# Designing a minibinder for a PqqD family protein

The surface to be covered on the target, a PqqD family protein from Chloroflexota, consists of several helices and neighboring loops, with both nonpolar and polar side chains. The binder has 81 residues and two helices. All structures and effects on binding here are a model's predictions, and none has been measured.

Target sequence: MTQNAMFSGLVIDERGNAVEVSQVGDRACYVVNDDGFHRHIDAEMVDRQVLRFMRGQVEGQRDLAVTSMLDMLGQDDIFTKAAIESSIDNMEDAVGNPIPQDALQWLGMLGFQIVINEQGEVQEINLPAGGIEEE

Starting binder: QEEEEEEEAEEEEEEESFSADELRFYVLLLLAMLIIAIQLKKKAKNPENKEIKKKLKKLYRRVRARLYRIFRFLIRIFNNQ

Co-folded model of the target and the binder:
Amino acid sequence: MTQNAMFSGLVIDERGNAVEVSQVGDRACYVVNDDGFHRHIDAEMVDRQVLRFMRGQVEGQRDLAVTSMLDMLGQDDIFTKAAIESSIDNMEDAVGNPIPQDALQWLGMLGFQIVINEQGEVQEINLPAGGIEEE
Amino acid sequence: QEEEEEEEAEEEEEEESFSADELRFYVLLLLAMLIIAIQLKKKAKNPENKEIKKKLKKLYRRVRARLYRIFRFLIRIFNNQ
């Protein structure tokens, strides 16, 4: 059974330093530097917090998200819709499965970042602001 | 077919500028779609379930294509002044 970190390369600490992923047994861990001490934080702990945030964001726009996914699939059948909705309801169940590396690279280039502290608590989830704030 | 022409029209619409809030929402939506695709792949453990695998590959490809177009839009802003 493979236990992967979902957001490898997108996690930073509160000082802005990249957080590396290390394998400890069958589990992936985010490695945070705490004044020279390397803390190994279970990736599942961090990734679950991020998925919970994502589910909350999707819930605020649920109908739009479901409709957009059906449109992207070119499918509008009741079974596909039910599968999408079940996946939203159980989004945290994706923990341990890797996101494709090319998608992670694109998200990072667009500015997606996850800030954690040395205890593994997510402090910020930075999202792209590709527009210019000035009018 | 008509579906392909609509996809091209949608890609041409991405040439318009995005507000910060619109871009943030698109990235969240695309990330959510990737996560949902992972969950559907996990539920489709049967190796003979080829239609589900094809749908997931199609979803992933479309999500990735839209992320790529957003990225190209940002590069054009930096290069074209």
């Amino acid at each position: 059974m493979t236990q992967n970190a979902m957001f490898s390369g997108l996690v930073i600490d509160e000082r802005g330093n990249a957080v590396e992923v290390s394998q400890v047994g069958d589990r992936a861990c985010y490695v945070v530097n705490d004044d020279g001490f390397h803390r190994h934080i279970d990736a599942e702990m961090v990734d679950r917090q991020v998925l919970r945030f994502m589910r909350g964001q999707v819930e605020g726009q649920r109908d739009l998200a479901v409709t957009s996914m059906l449109d992207m699939l070119g499918q509008d059948d009741i079974f596909t819709k039910a599968a999408i909705e079940s996946s939203i309801d159980n989004m945290e169940d994706a923990v341990g499965n890797p996101i494709p590396q090319d998608a992670l690279q694109w998200l990072g280039m667009l500015g997606f970042q996850i800030v954690i502290n040395e205890q593994g608590e997510v402090q910020e989830i930075n999202l792209p602001a590709g527009g210019i704030e000035e009018e | 077919q008509e579906e392909e022409e609509e996809e091209e029209a949608e890609e041409e619409e991405e040439e318009e500028s995005f507000s910060a809030d619109e871009l943030r929402f698109y990235v969240l939506l695309l990330l959510a779609m990737l996560i949902i695709a992972i969950q559907l792949k996990k539920k489709a453990k049967n190796p003979e379930n080829k239609e589900i695998k094809k749908k997931l590959k199609k979803l992933y490809r479309r999500v990735r294509a839209r992320l790529y177009r957003i990225f190209r839009f940002l590069i054009r802003i930096f290069n074209n002044q």

Each trial alters the baseline, the best design so far, beginning with a starting binder that has no reliable predicted pose. Substituted residues belong to the binder, and the partners they touch belong to the target.

## Trial 1: L23I/L40T

Problem: Is L23I/L40T predicted to outperform the baseline at binding?

Solution: No, they are predicted to perform alike. Both substitutions put β-branched side chains in helix 1. Neither design docks convincingly, so no contacts can be compared, and the baseline stays.

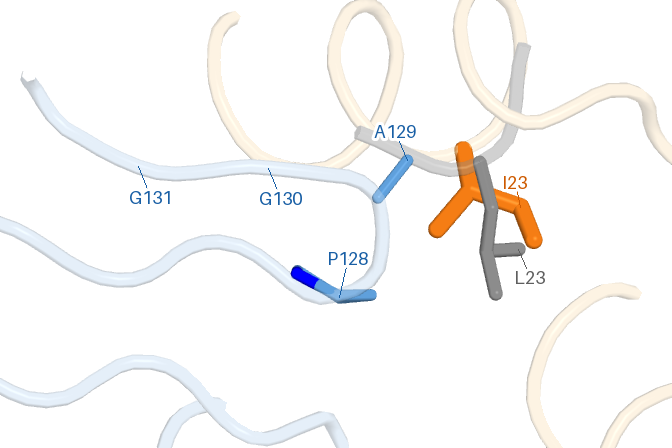
L23I near target Pro128, Ala129, Gly130 and Gly131, with the old side chain gray, the new one orange and target residues blue. The close-ups each come from a single predicted structure, whose polar contacts are dashed; only those that persist from model to model count as bonds in the text.

## Trial 2: L23Y/F71L

Problem: What is the predicted net effect of L23Y/F71L on binding?

Solution: A large predicted gain, making this the baseline. A credible pose appears. Tyr23 in helix 1 lies against the target's Pro128–Gly130 loop and hydrogen-bonds to the Leu110 backbone, while Leu71 in helix 2 meets Trp106. Tyrosine's flat ring and hydroxyl plausibly suit exposed backbone, although neither substitution can be credited alone.

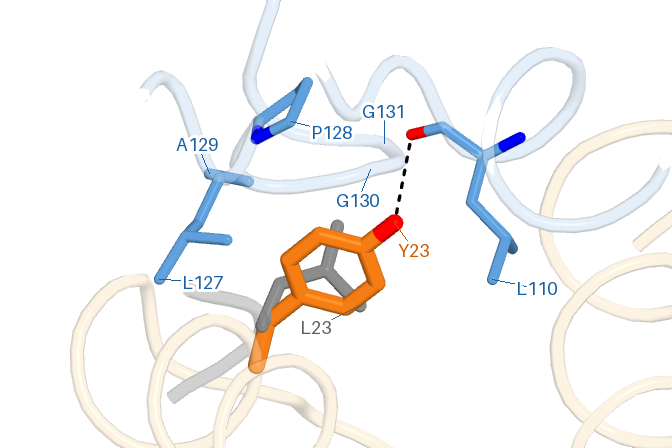
L23Y beside target Leu110, Pro128, Ala129 and Gly130.

## Trial 3: L56F/L59Y/R72L

Problem: Is L56F/L59Y/R72L expected to lose or gain affinity?

Solution: It is expected to lose a great deal, and its pose becomes uncertain. In the baseline's helix 2, Leu56 touches Phe79, Leu59 touches Thr80 and Arg72 touches Trp106. The new rings may be too bulky, and leucine cannot offer tryptophan a positive charge.

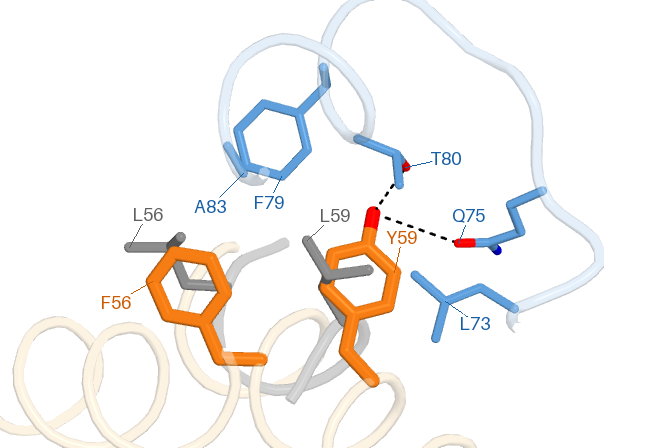
L59Y and L56F near target Phe79 and Thr80.

## Trial 4: L34Y/Q39F/L56A

Problem: With L34Y/Q39F/L56A, would the modelled complex be more or less stable?

Solution: Much less stable in the model, with no dependable pose. Baseline Leu34 nestles against Ile99, Ala103 and Leu107, where tyrosine may not fit. Phenylalanine cannot make Gln39's hydrogen bond to the Ser87 backbone, and alanine offers Phe79 less surface than Leu56 does.

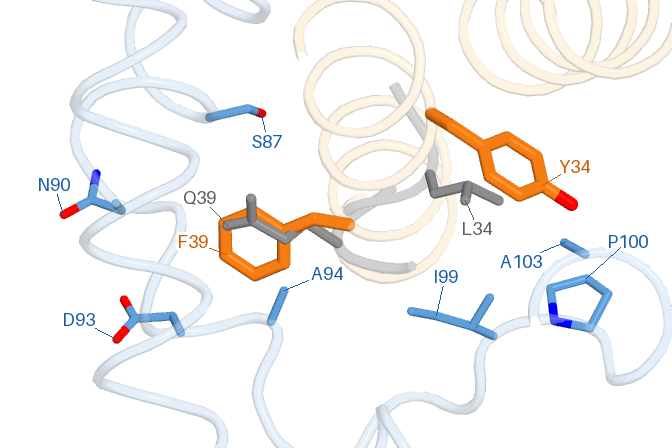
Q39F and L34Y near target Ser87, Ile99 and Ala103.

## Trial 5: I36A/K57R

Problem: Should I36A/K57R bind better than the baseline, according to the prediction?

Solution: No, it is predicted to underperform badly and cannot be placed reliably. Ile36 in helix 1 rests on Met69 and Ser87, whereas Lys57 has no persistent partner. Lost packing at position 36 is therefore the likelier cause.

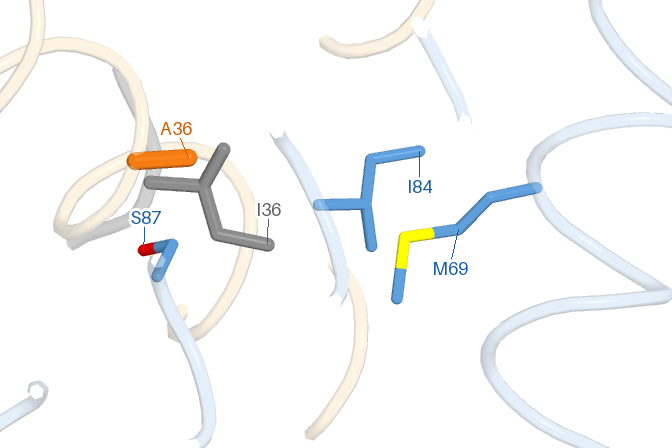
I36A among target Met69, Ile84 and Ser87.

## Trial 6: M33L/L40N/K42R

Problem: What net change in binding is computed for M33L/L40N/K42R?

Solution: A large computed loss, with a shifted pose. Met33 reaches Met69, Met72 and Leu73, but the shorter leucine keeps only Met69. Asn40 gives up leucine's faint contact with Ala83. Arg42 keeps lysine's hydrogen bond to the Asp93 backbone and adds packing on Asp93 and Asn97. Methionine's flexible reach may matter more than that addition.

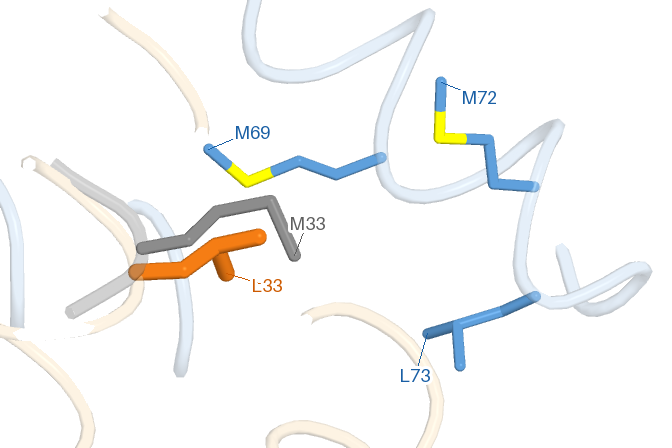
M33L facing target Met69, Met72 and Leu73.

## Trial 7: Y23I/F25V/Q39E

Problem: Does predicted affinity rise or fall with Y23I/F25V/Q39E?

Solution: Predicted affinity falls sharply, and no clear pose remains. Isoleucine lacks Tyr23's hydroxyl, and valine is small for Phe25's place against Gln61, Leu64 and Ala65. Glutamate, unlike Gln39, cannot donate a side-chain hydrogen bond to the Ser87 backbone. Any of these could contribute.

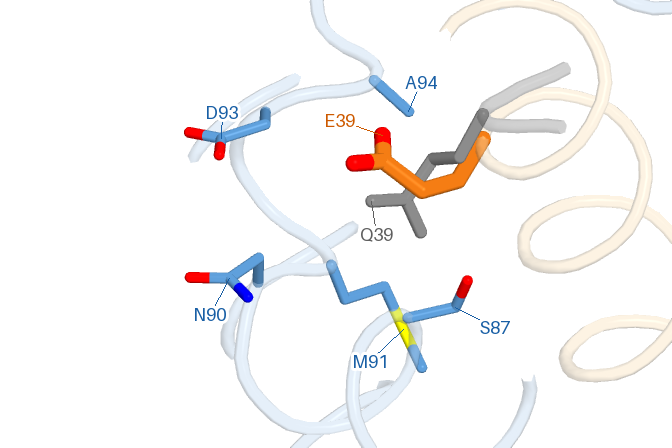
Q39E near target Ser87, Asn90 and Asp93.

## Trial 8: V27D/L29V/Q39Y

Problem: Would V27D/L29V/Q39Y make the predicted complex more or less stable?

Solution: Far less stable by prediction, with docking uncertain. Aspartate puts a charge where Val27 meets nonpolar Leu127, which is probably costly. Valine shortens Leu29, which touches Ala65, Met69 and Met72, and a ring replaces Gln39's amide beside Ser87.

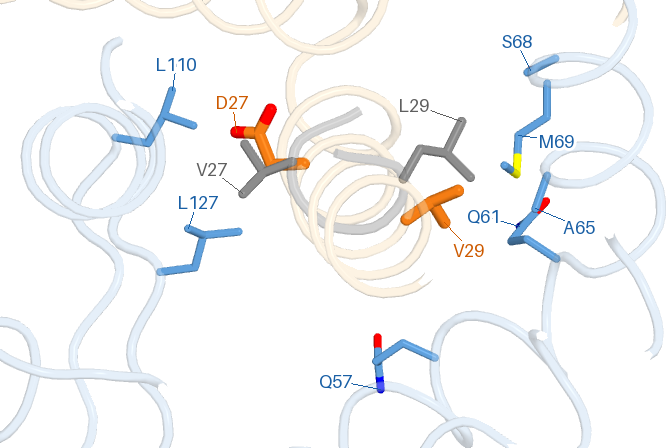
L29V and V27D near target Ala65, Met69 and Leu127.

## Trial 9: L28I/I52L/R72I

Problem: Is L28I/I52L/R72I computed to outperform the baseline?

Solution: No, its computed binding is far worse. Ile28 keeps Gln57 but trades Met54 for Phe53, Leu52 loses a marginal touch on Phe79, and Ile72 leaves Trp106. Binder Gln39 and Arg62 also lose hydrogen bonds to the backbone of target Ser87 and Leu73, suggesting that the disturbance spreads.

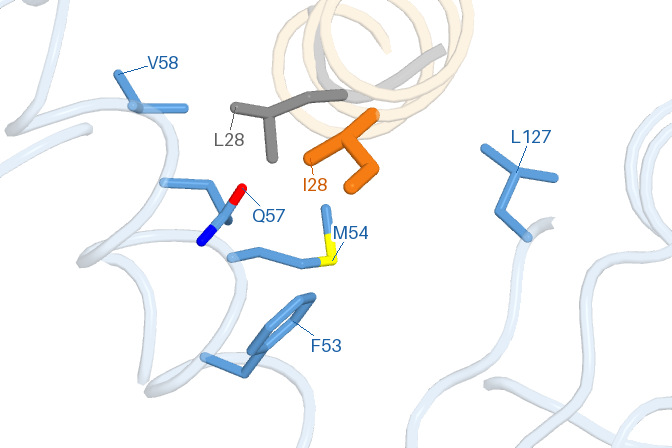
L28I among target Phe53, Met54 and Gln57.

## Trial 10: F18W/V27L/I70L

Problem: What is the expected net effect of F18W/V27L/I70L?

Solution: An expected gain in binding, and the variant becomes the baseline. Leu27 keeps valine's contact with Leu127 and also reaches Leu110. Trp18, in a loop, still only grazes Ile132, and Leu70 still meets Met72. Elsewhere, binder Tyr23 gains target Ile132 while binder Met33 loses target Leu73. Fuller nonpolar packing at position 27 is a plausible but unisolated cause.

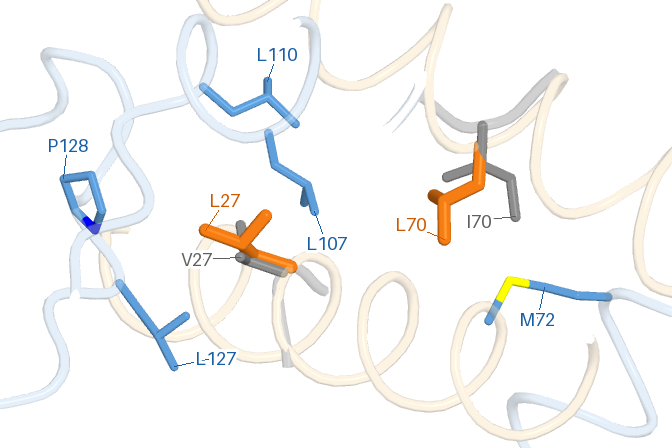
V27L and I70L with target Met72, Leu110 and Leu127.

## Trial 11: L59S/L74W/I75V

Problem: Is L59S/L74W/I75V predicted to gain or lose affinity?

Solution: It suffers a large predicted loss and has no trustworthy pose. In helix 2, Leu59 covers Thr80, Leu74 meets Leu110, and Ile75 spans Trp106, Met109 and Leu110. Serine and valine may leave gaps, while tryptophan may crowd the interface.

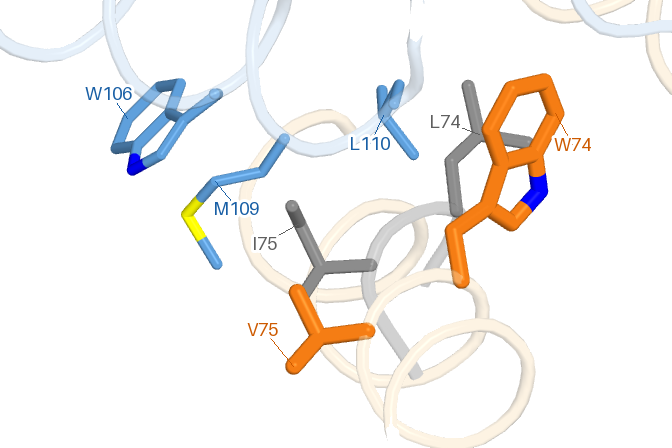
I75V and L74W facing target Trp106, Met109 and Leu110.

## Trial 12: K55G/L59A/F78Y

Problem: Would K55G/L59A/F78Y raise or lower the complex's computed stability?

Solution: Computed stability drops greatly. Gly55 only brushes Phe79, where lysine packs, and Ala59 loses Thr80. Tyr78 keeps phenylalanine's contact with Gly130, but binder Ile75 loses target Trp106. Stripping side chains from the Phe79–Thr80 patch probably hurts, and glycine may also weaken the helix.

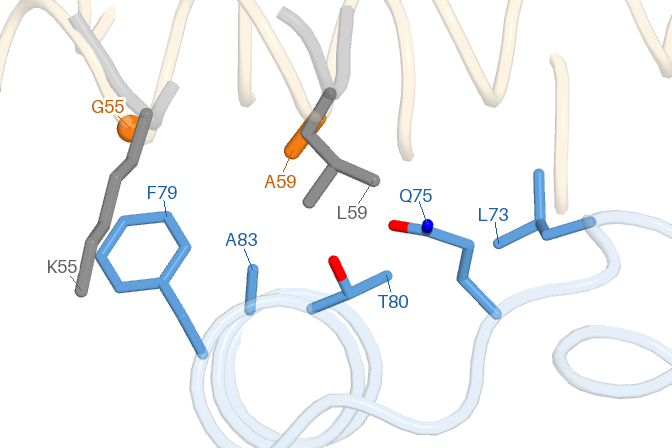
L59A and K55G near target Phe79 and Thr80.

## Trial 13: L29I/L71I

Problem: Is L29I/L71I expected to outperform the baseline?

Solution: No, it is expected to underperform. Ile29 swaps Ala65 and Met72 for Val58, while Ile71 keeps Trp106 and adds Leu107 and Leu110. Binder Lys55 gains a hydrogen bond to target Gln75, but binder Tyr23 and Ile35 lose target Ile132 and Met91, respectively. These mixed changes do not clearly explain the result.

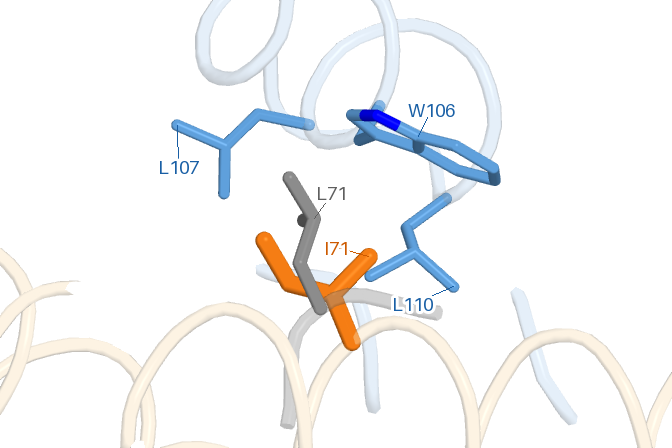
L71I beside target Trp106, Leu107 and Leu110, with the old binder laid onto the new pose.

## Trial 14: L29I/A32T/K55R

Problem: What net effect on binding does the model give L29I/A32T/K55R?

Solution: A modelled gain, so this becomes the baseline. Ile29 keeps Ala65 and exchanges Met72 for Met69. Thr32 packs against Val58 and Met69, where alanine only skims Met54, Val58 and Met91, so it may fill spare room. Arg55 preserves the Phe79 contact. L29I also appears in trial 13, so its own worth is unresolved.

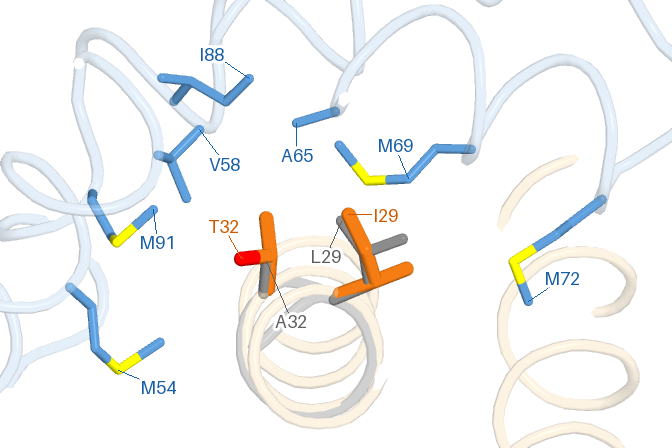
L29I and A32T near target Val58, Ala65 and Met69.

## Trial 15: S19A/I35L/L71I

Problem: Does S19A/I35L/L71I lose or gain predicted affinity?

Solution: It loses much predicted affinity, and the pose moves. Ala19 drops serine's slight contact with Ile132, Leu35 leaves Leu51 for Met54 and Ile99, and Ile71 again adds Leu107 and Leu110. Binder Arg24 loses its salt bridge to target Glu134. Both L71I variants fare worse despite the added contacts, hinting that early branching here disturbs the fit.

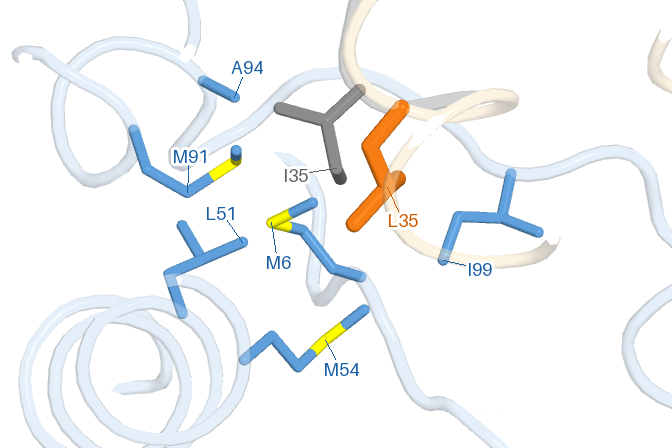
I35L among target Leu51, Met54 and Ile99.

## Trial 16: L34V/Y68G

Problem: With L34V/Y68G, is the complex expected to be more or less stable?

Solution: It is expected to be less stable. Val34 keeps Ile99 but falls short of Ala103. Gly68 removes tyrosine's packing and hydrogen bond with Asp102. Both helices thus lose contact with one stretch of the target, a likely reason for the decline.

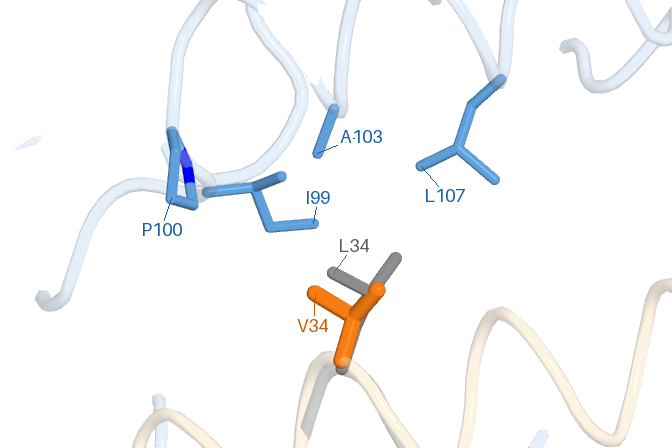
L34V near target Ile99 and Ala103.

## Trial 17: W18E/L56I/R66I

Problem: Is W18E/L56I/R66I predicted to bind better than the baseline?

Solution: No, it is predicted to bind less well. Glu18 loses a light touch on Ile132, and Ile56 loosens against Phe79. Ile66 packs on Met72 and Leu73 but cannot make arginine's hydrogen bond to the Met72 backbone. The salt bridge from binder Arg24 to target Glu134 also disappears, so lost polar contacts may outweigh the new packing.

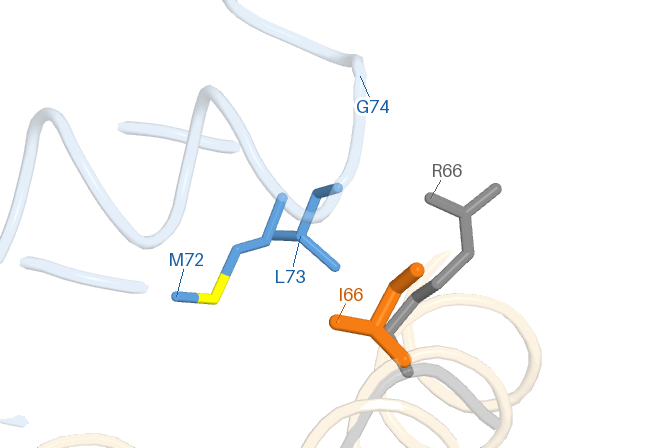
R66I beside target Met72 and Leu73.

## What this target wants from a binder

The best design comes from trial 14 and carries F18W/L23Y/V27L/L29I/A32T/K55R/I70L/F71L. It has a confidently modelled interface and far better predicted binding than the start.

Final binder: QEEEEEEEAEEEEEEESWSADEYRFYLLILLTMLIIAIQLKKKAKNPENKEIKKRLKKLYRRVRARLYRLLRFLIRIFNNQ

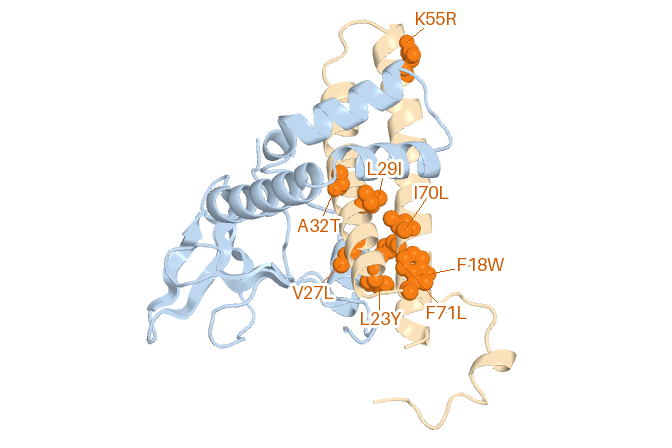
The final complex, with the target pale blue, the binder pale orange and side chains that differ from the start as orange spheres.

Because substitutions come in groups, preferences at single positions are inferences. In binder helix 1, the predictions favor aromatic Tyr23 against the target loop around Gly130 and Phe25 near target Leu64. They also favor a largely nonpolar face of binder Leu27, Leu28, Ile29, Leu31, Thr32, Met33, Leu34, Ile35 and Ile36, much of it covering target Val58, Met69, Ile99 and Leu127.

In helix 2, they favor substantial side chains at 55, 56 and 59 over target Phe79 and Thr80, with Leu71 and Ile75 against target Trp106. Polar partners complete the interface: binder Arg24 pairs with target Glu134, Gln39 with target Ser87, Tyr68 with target Asp102, and Arg62 and Arg66 with the target backbone at Leu73 and Met72.

The predictions disfavor variants that shrink packed side chains, put rings in place of fitted leucines at 34, 56, 59 or 74, place a charge at 27, or remove hydrogen-bond donors at 39, 66 or 68.